# An antibody Fv against a MarR-type helix-turn-helix protein

The binder covers a largely helical, basic surface of an HTH marR-type domain-containing protein from Eubacteriales, along with neighbouring strands and loops. All structures and binding outcomes here are predictions, with no measured affinity behind them.

Target sequence: MDLTVNEMHLLESVEKNGDNGITISDIAEDLHITLPSVTIAINKLMKKGYVEKKRGGSDGRMVYVVLTRHGHRVNLVHHKFHEDMVSAVSGELSEEEKDVLIIGMTKLNQFFQRKIVIMEE

Starting Fv: VH: EVKLEESGGGLVQPGGSMKLSCATSGFTFSDYVMDWVRQSPEKGLEWVAEILPKDLYYATYYAESVKGRFTISRDDSKRRVYLQMNTLRAEDTGIYYCTGGDYLAFYLLYWGQGTLVTVSA VL: DVVMTQTPLSLPVSLGNQASISCRSSQSLLLSNGNTFLHWYLQKPGQSPKLLIYKVSNRASGVPDRFSGSGSGTDFTLKISRVEAEDLGVYFCSQDSYKSITFGSGTKLEIK

Predicted structure:
Amino acid sequence: MDLTVNEMHLLESVEKNGDNGITISDIAEDLHITLPSVTIAINKLMKKGYVEKKRGGSDGRMVYVVLTRHGHRVNLVHHKFHEDMVSAVSGELSEEEKDVLIIGMTKLNQFFQRKIVIMEE
Amino acid sequence: EVKLEESGGGLVQPGGSMKLSCATSGFTFSDYVMDWVRQSPEKGLEWVAEILPKDLYYATYYAESVKGRFTISRDDSKRRVYLQMNTLRAEDTGIYYCTGGDYLAFYLLYWGQGTLVTVSA
Amino acid sequence: DVVMTQTPLSLPVSLGNQASISCRSSQSLLLSNGNTFLHWYLQKPGQSPKLLIYKVSNRASGVPDRFSGSGSGTDFTLKISRVEAEDLGVYFCSQDSYKSITFGSGTKLEIK
């Protein structure tokens, strides 16, 4: 798979609304980044074949981002990899240590997200 | 020569359980995505479930109509794929096909002969 | 889910004549990377489905050149230039462009 950590987070954000898709504005809010940064990243993911835009709303002015079959499979793989990683280390860590690890990984992902957005601008 | 042979079908009461098996040969099973597809007169062909190969962490995906009731699994050492079906309903009646394809091809290349599942009181 | 609509549902044809089967999707199957994962399967009597055409127009291995696929976006066509007895069966279109695989209802090709 040829995805960065931030691209994986974009795909996860798209998945949150299931099959209905999500607007670029809602992705920006979810990931705490600018609308132009989301647009650039979504266009890259579309060229990679992971997401697609579709129009919706009452007058067709809403633009939703949906997962392609390939994008959905990538999300499934990402989730399973993380489940397996957590499971593999769980017997060696207390519940408190697992909580700290999750917090640490979340902060690390947020750090990389900010670096990738800055580099794309 | 490629062979996919389903077994385990039969008559089952609503609410019952059944496990289908698919024996495979003639291709590198451990590299392939495996799917189950069913066929009924009422609904035609309907995709049911898929399981990705080991390198993609055996990630799984299910049709909404079977999610939570069916479990796909595979045993690479035996070159078999399975479908555990619980809480069966009349609408699950049909011929169940085991299918296989390459991860990036996005089509169903190999098909078994099918096994009949009848859910009836 | 993407709805796949096939027409006709039944297609009687004389041997040696051309047959044409239509498939329409509820949304465009053309992805921004240029791929269109629209496929055709043939289910001969008493058999399971078998891949016939993949990605709109590519014949699967062993499929005769009298079979051709065409179309774009939401409208797709399978043509059989000179129908033979071995071509009898039910033809299904399918899409893999989006999250769930979906199939058309099928077109039964019959000899007049």
């Amino acid at each position: 798979m040829d995805l960065t950590v931030n691209e994986m987070h974009l795909l996860e954000s798209v998945e949150k609304n299931g099959d209905n898709g999500i607007t670029i504005s809602d992705i920006a809010e979810d990931l705490h980044i600018t609308l132009p940064s989301v647009t650039i990243a979504i266009n890259k993911l579309m060229k990679k074949g992971y997401v697609e835009k579709k129009r919706g709303g009452s007058d067709g002015r809403m633009v939703y981002v949906v997962l392609t079959r390939h994008g959905h499979r990538v999300n499934l793989v990402h989730h399973k990899f993380h489940e397996d990683m957590v499971s593999a280390v769980s017997g060696e860590l207390s519940e408190e240590e697992k909580d700290v690890l999750i917090i640490g990984m979340t902060k690390l992902n947020q750090f990389f997200q900010r670096k990738i957005v800055i580099m794309e601008e | 020569e490629v062979k996919l042979e389903e077994s385990g079908g039969g008559l089952v009461q609503p609410g019952g359980s059944m496990k289908l098996s698919c024996a495979t040969s003639g291709f590198t099973f451990s590299d392939y995505v495996m799917d189950w597809v069913r066929q009924s007169p009422e609904k035609g062909l309907e995709w049911v479930a898929e399981i990705l190969p080991k390198d993609l962490y055996y990630a799984t995906y299910y049709a909404e109509s079977v999610k939570g009731r069916f479990t796909i699994s595979r045993d690479d050492s035996k070159r078999r794929v399975y479908l555990q079906m619980n809480t069966l309903r009349a609408e699950d009646t049909g011929i169940y096909y085991c299918t296989g394809g390459d991860y990036l091809a996005f089509y169903l290349l190999y098909w078994g002969q099918g096994t009949l599942v009848t859910v009836s009181a | 889910d993407v709805v796949m609509t096939q027409t006709p549902l039944s297609l009687p044809v004389s041997l040696g004549n051309q047959a044409s089967i239509s498939c329409r999707s509820s949304q465009s199957l053309l992805l921004s990377n240029g791929n269109t994962f629209l496929h055709w399967y043939l289910q001969k009597p008493g058999q399971s489905p078998k891949l016939l055409i993949y990605k709109v127009s590519n014949r699967a291995s062993g499929v005769p050149d009298r079979f051709s696929g065409s179309g774009s976006g939401t409208d797709f066509t399978l043509k059989i230039s000179r129908v033979e007895a071995e071509d009898l069966g039910v033809y299904f279109c399918s899409q893999d462009s989006y999250k769930s695989i979906t199939f058309g209802s099928g077109t039964k090709l019959e000899i007049k």

Residues are numbered sequentially along each chain, not by an antibody scheme. Initially, target Arg69 forms salt bridges with heavy-chain Asp35 and Glu50 and light-chain Asp96, and Glu50 also pairs with target Arg73. Each candidate is compared with the reference, the best design so far.

## Light-chain S32P and N33R

With S32P and N33R, the Fv is far less likely to bind, by the model. In the reference, these CDR-L1 positions lie against target Met46 and Gly49, and Ser32 hydrogen-bonds to target Glu52. Proline lacks both a hydroxyl and an amide hydrogen, while arginine brings bulk and charge near target lysines. Either could be responsible, but no reliable pose emerges to distinguish them.

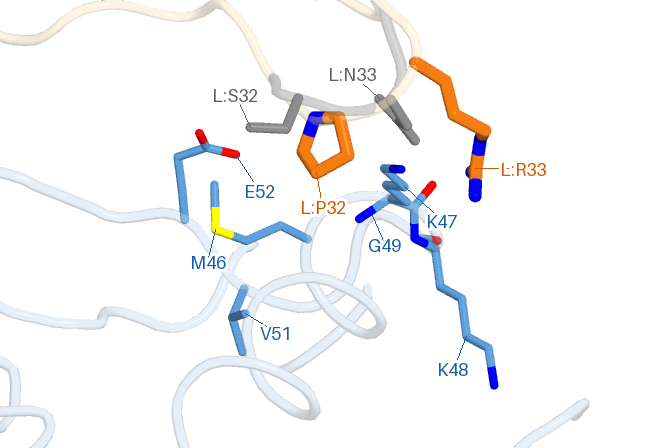
Light-chain S32P and N33R overlaid on the reference pose near target Met46, Gly49 and Glu52, with old side chains gray, new ones orange and target residues blue. In every panel, a dashed line is a polar contact in that particular model; the text follows the consensus of the predictions, so the two can differ.

## Light-chain S97T and K99T

The CDR-L3 changes S97T and K99T are predicted to improve binding. Both positions keep their backbone hydrogen bonds to target Arg69, and Thr99 still touches target His72 while adding a hydrogen bond to Asp19. That bond may help, although the two changes cannot be separated. This candidate becomes the reference.

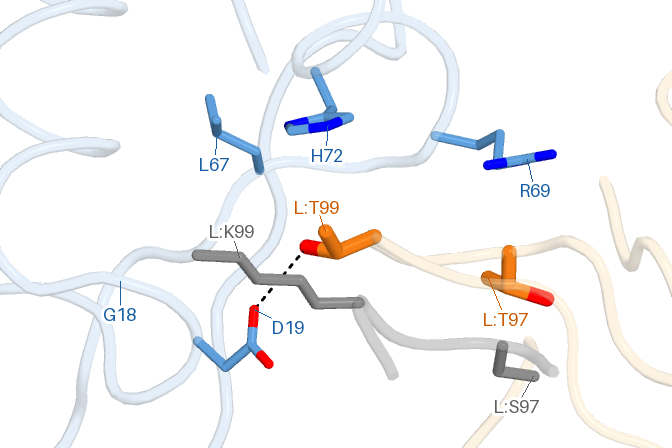
Light-chain S97T and K99T beside target Asp19, Arg69 and His72.

## Heavy-chain L56I and Y57S

The modelled interaction gets weaker with L56I and Y57S in CDR-H2. Ile56 reaches target Leu76 as well as Val77, but Ser57 gives up the tyrosine's packing against target Val77, Lys80 and Phe81. Serine is probably too small to cover this patch. The light-chain Asp96 salt bridge to target Arg69 also disappears.

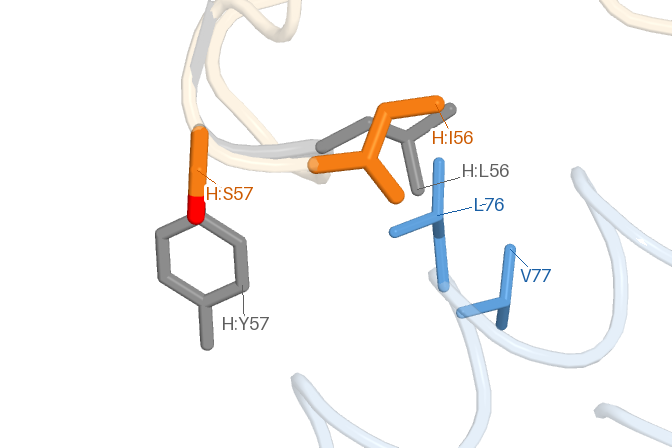
Heavy-chain L56I and Y57S near target Leu76 and Val77, with the earlier binder overlaid on the new pose.

## Light-chain I101P

I101P is predicted to be harmless but no real gain, so the reference stands. Proline, also nonpolar, rests against target Arg69 as isoleucine does in this CDR-L3 position, though light-chain Thr99 loses its bond to target Asp19.

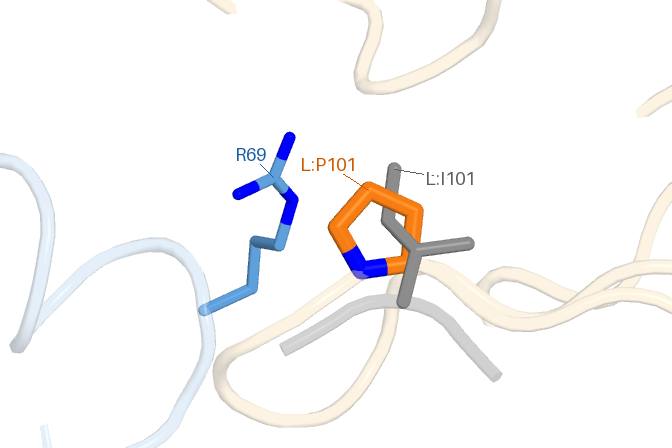
Light-chain I101P next to target Arg69.

## Heavy-chain Y103N

Y103N, in CDR-H3, is predicted to stabilize the complex. The backbone hydrogen bond to target Arg73 persists, and ring packing gives way to a side-chain hydrogen bond with the same arginine. An amide oxygen suits a guanidinium group, which plausibly explains the gain. Asn103 is carried forward.

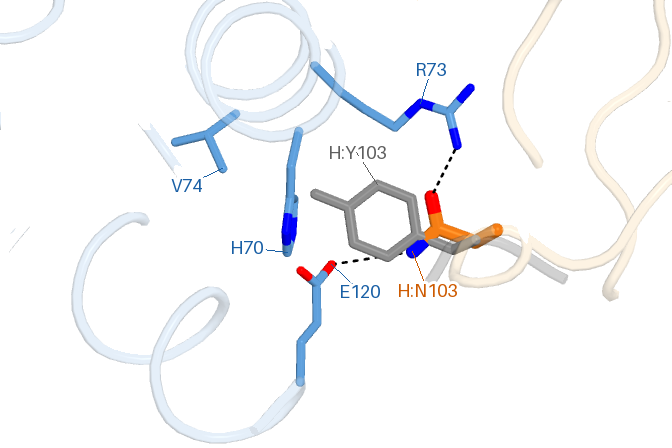
Heavy-chain Y103N among target His70, Arg73 and Val74.

## Heavy-chain Y57E and light-chain S32T

Together, Y57E and S32T are predicted to impair binding. Thr32 preserves serine's contacts with target Met46 and Glu52. Glu57, however, touches only target Lys80, without a salt bridge, and heavy-chain Tyr61 leaves target His72 and Leu76. Losing the aromatic cover over target Val77 and Phe81 seems the likelier cause.

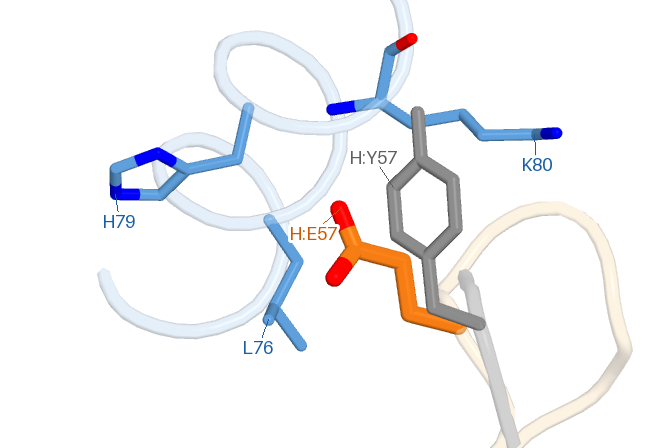
Heavy-chain Y57E near target Leu76, His79 and Lys80, with the earlier binder overlaid on the new pose.

## Light-chain D96N

D96N is predicted to be harmful. Both side chains only graze target Arg69 here, so direct contacts explain little. Removing negative charge near the arginine may matter, as may the accompanying loss of heavy-chain Asn103's backbone bond to target Arg73.

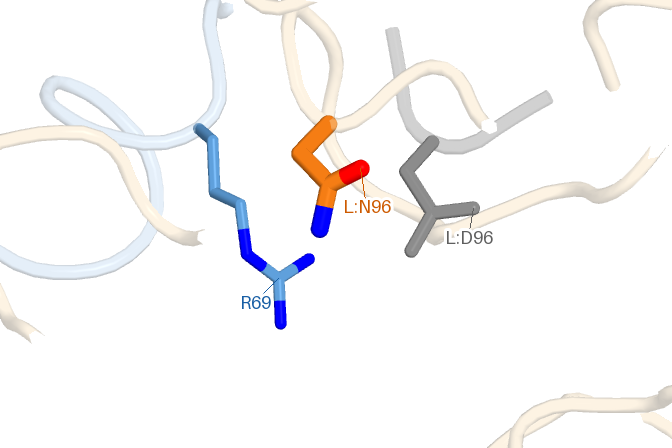
Light-chain D96N beside target Arg69.

## Heavy-chain D102L and light-chain I101P

Pairing D102L with I101P makes the modelled interaction stronger, and both enter the reference. Pro101 again lies against target Arg69, while CDR-H3 position 102 has no lasting target contact as either residue. Elsewhere, heavy-chain Tyr57 gains a backbone hydrogen bond to target Lys80, and light-chain Tyr98 meets target Glu52. Since I101P alone was neutral in an earlier background, Leu102 may contribute indirectly, perhaps through loop shape.

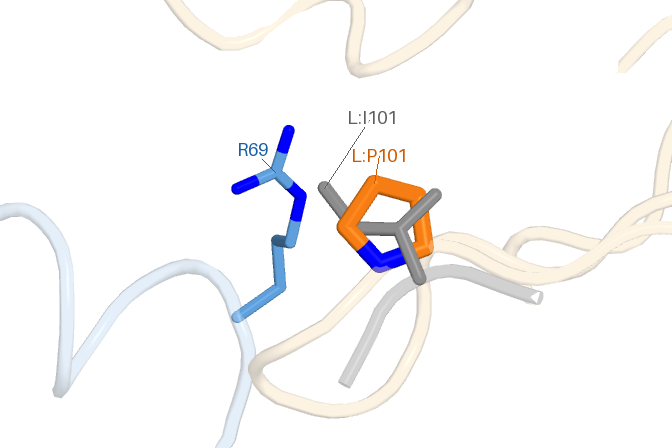
Light-chain I101P against target Arg69.

## Heavy-chain Y57K with light-chain T97S and Y98S

Y57K, T97S and Y98S are predicted to destabilize the complex greatly, and the model finds no dependable pose. Serine at 97 was tolerated at the start, so suspicion falls on the lost rings: Tyr57 from the patch around target Phe81, and Tyr98 from target Glu52, Val66 and Thr68. Lys57 might also be repelled by target Lys80.

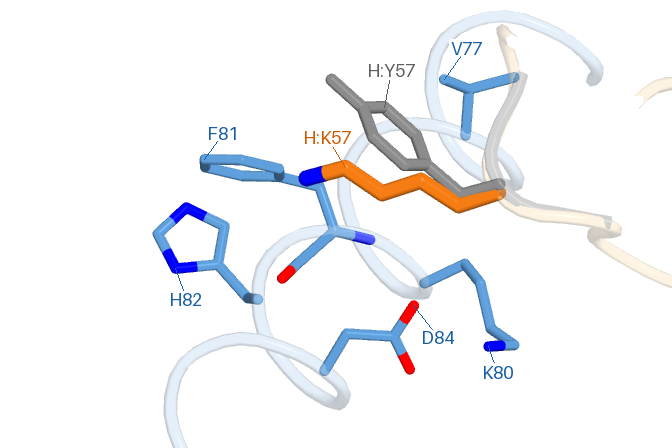
Heavy-chain Y57K overlaid on the reference pose near target Val77, Lys80 and Phe81.

## Heavy-chain A59Y and L104T

The candidate carrying A59Y and L104T is much less likely to bind, by the model. Ala59 fits against target Leu76, Val77 and Lys80, whereas tyrosine keeps only Leu76, suggesting that it is too large. In CDR-H3, Thr104 merely brushes target His70 and Arg73, where leucine packs against His70. Both changes may contribute.

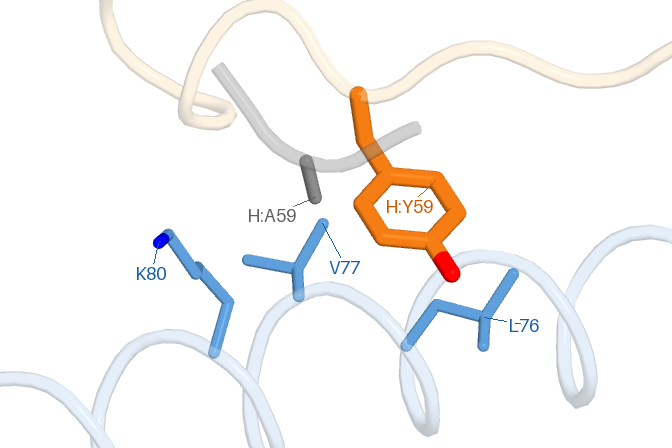
Heavy-chain A59Y beside target Leu76, Val77 and Lys80.

## Heavy-chain D55Y with light-chain T99K and S100P

D55Y, T99K and S100P are jointly predicted to be helpful, giving a new reference. Thr99 has only faint contacts by this stage, and the restored lysine forms a salt bridge with target Asp19 and lies against His72. Tyr55 just reaches target Glu120, and position 100 stays clear of the target. The salt bridge is an attractive explanation, but the starting Lys99 lacked it, so its value probably depends on the surrounding loop.

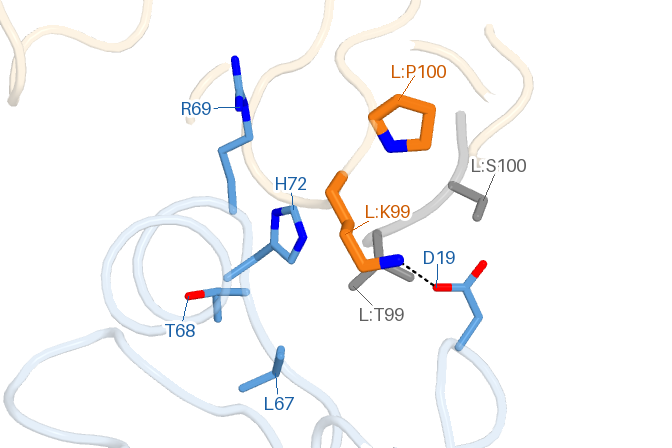
Light-chain T99K and S100P near target Asp19, Arg69 and His72.

## Heavy-chain L56I and Y57P with light-chain K99F

Combining L56I, Y57P and K99F makes the modelled interaction far weaker. The pose shifts, with Ile56 touching target Val77 and Gln113. Pro57 retains target Lys80 and Phe81 but loses Val77 and the backbone bond to Lys80. Phe99 packs against target Arg69 and His72 but cannot pair with Asp19. These lost polar contacts and the altered CDR-H2 fit may share the blame.

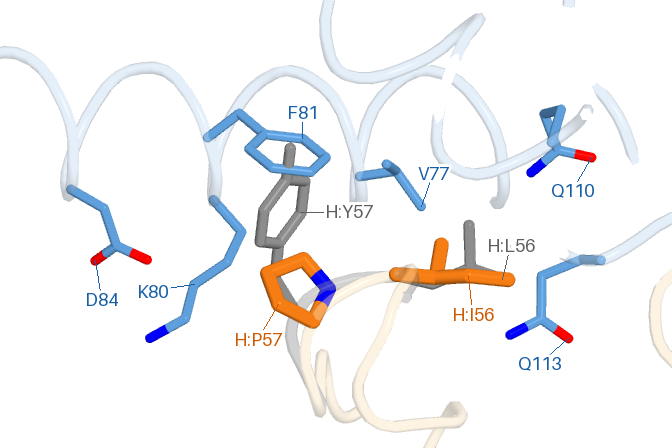
Heavy-chain L56I and Y57P near target Val77, Lys80, Phe81 and Gln113, with the earlier binder overlaid on the new pose.

## Heavy-chain Y55R and light-chain Q27S

Y55R and Q27S leave predicted binding essentially unchanged, and neither is retained. Arg55 drops a marginal contact with target Glu120, while Ser27 in CDR-L1 hydrogen-bonds to target Lys54 just as glutamine does. Both positions appear tolerant.

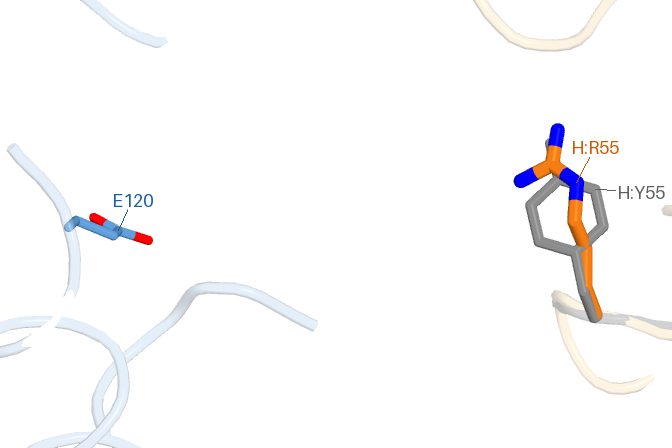
Heavy-chain Y55R near target Glu120.

## Heavy-chain V33Q and L104K with light-chain L31S

V33Q, L104K and L31S are predicted to impair binding severely. Gln33 turns a faint CDR-H1 contact with target Arg73 into a hydrogen bond, and Ser31 bonds to target Glu52. Lost in exchange is the packing of Leu31 against target Glu52 and Thr68, and of Leu104 against target His70 and Glu120, the last of which lysine only skims. The new bonds apparently cannot make up for it.

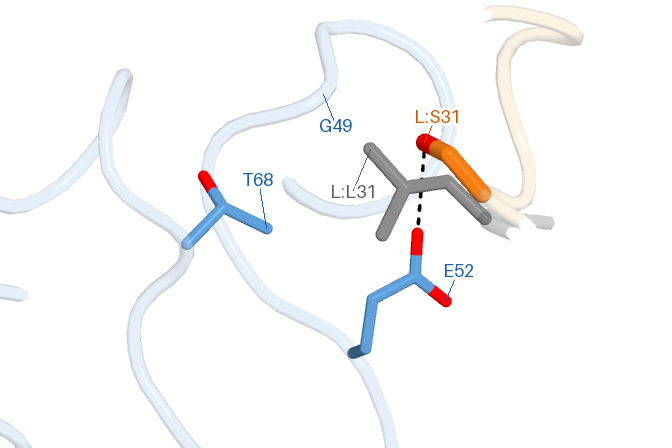
Light-chain L31S beside target Gly49, Glu52 and Thr68.

## The resulting design

The best design carries heavy-chain D55Y, D102L and Y103N and light-chain S97T, S100P and I101P, with light-chain Lys99 restored. Its interface is modelled with confidence, and it is far more likely to bind than the starting Fv, by the model.

Final Fv: VH: EVKLEESGGGLVQPGGSMKLSCATSGFTFSDYVMDWVRQSPEKGLEWVAEILPKYLYYATYYAESVKGRFTISRDDSKRRVYLQMNTLRAEDTGIYYCTGGLNLAFYLLYWGQGTLVTVSA VL: DVVMTQTPLSLPVSLGNQASISCRSSQSLLLSNGNTFLHWYLQKPGQSPKLLIYKVSNRASGVPDRFSGSGSGTDFTLKISRVEAEDLGVYFCSQDTYKPPTFGSGTKLEIK

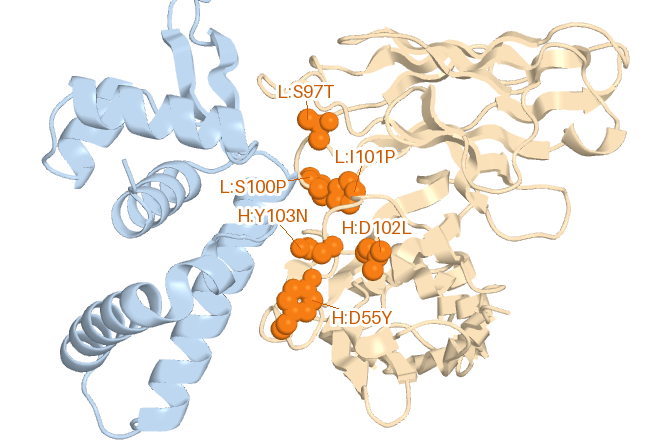
The whole final complex, with the target pale blue, the binder pale orange and side chains differing from the start as orange spheres.

## What the target wants

The predictions favor acidic and polar partners for target Arg69 and Arg73: heavy-chain Glu50 and Asn103, light-chain Asp96, and the backbone of light-chain position 97. On the target patch spanning Leu76, Val77, Lys80 and Phe81, they favor heavy-chain Tyr57 with a small residue at 59. Heavy-chain Leu104 and Phe106 cover target His70, while light-chain Leu31 and Tyr98 cover Thr68. A small hydroxyl side chain at light-chain 32 suits target Glu52, and lysine at light-chain 99 can pair with target Asp19.

The predictions argue against neutralizing light-chain Asp96. With less certainty, because these changes came in combination, they also discourage replacing the interface tyrosines at heavy-chain 57 and light-chain 98, making the packing leucines polar, enlarging heavy-chain Ala59, or putting proline and arginine at light-chain 32 and 33.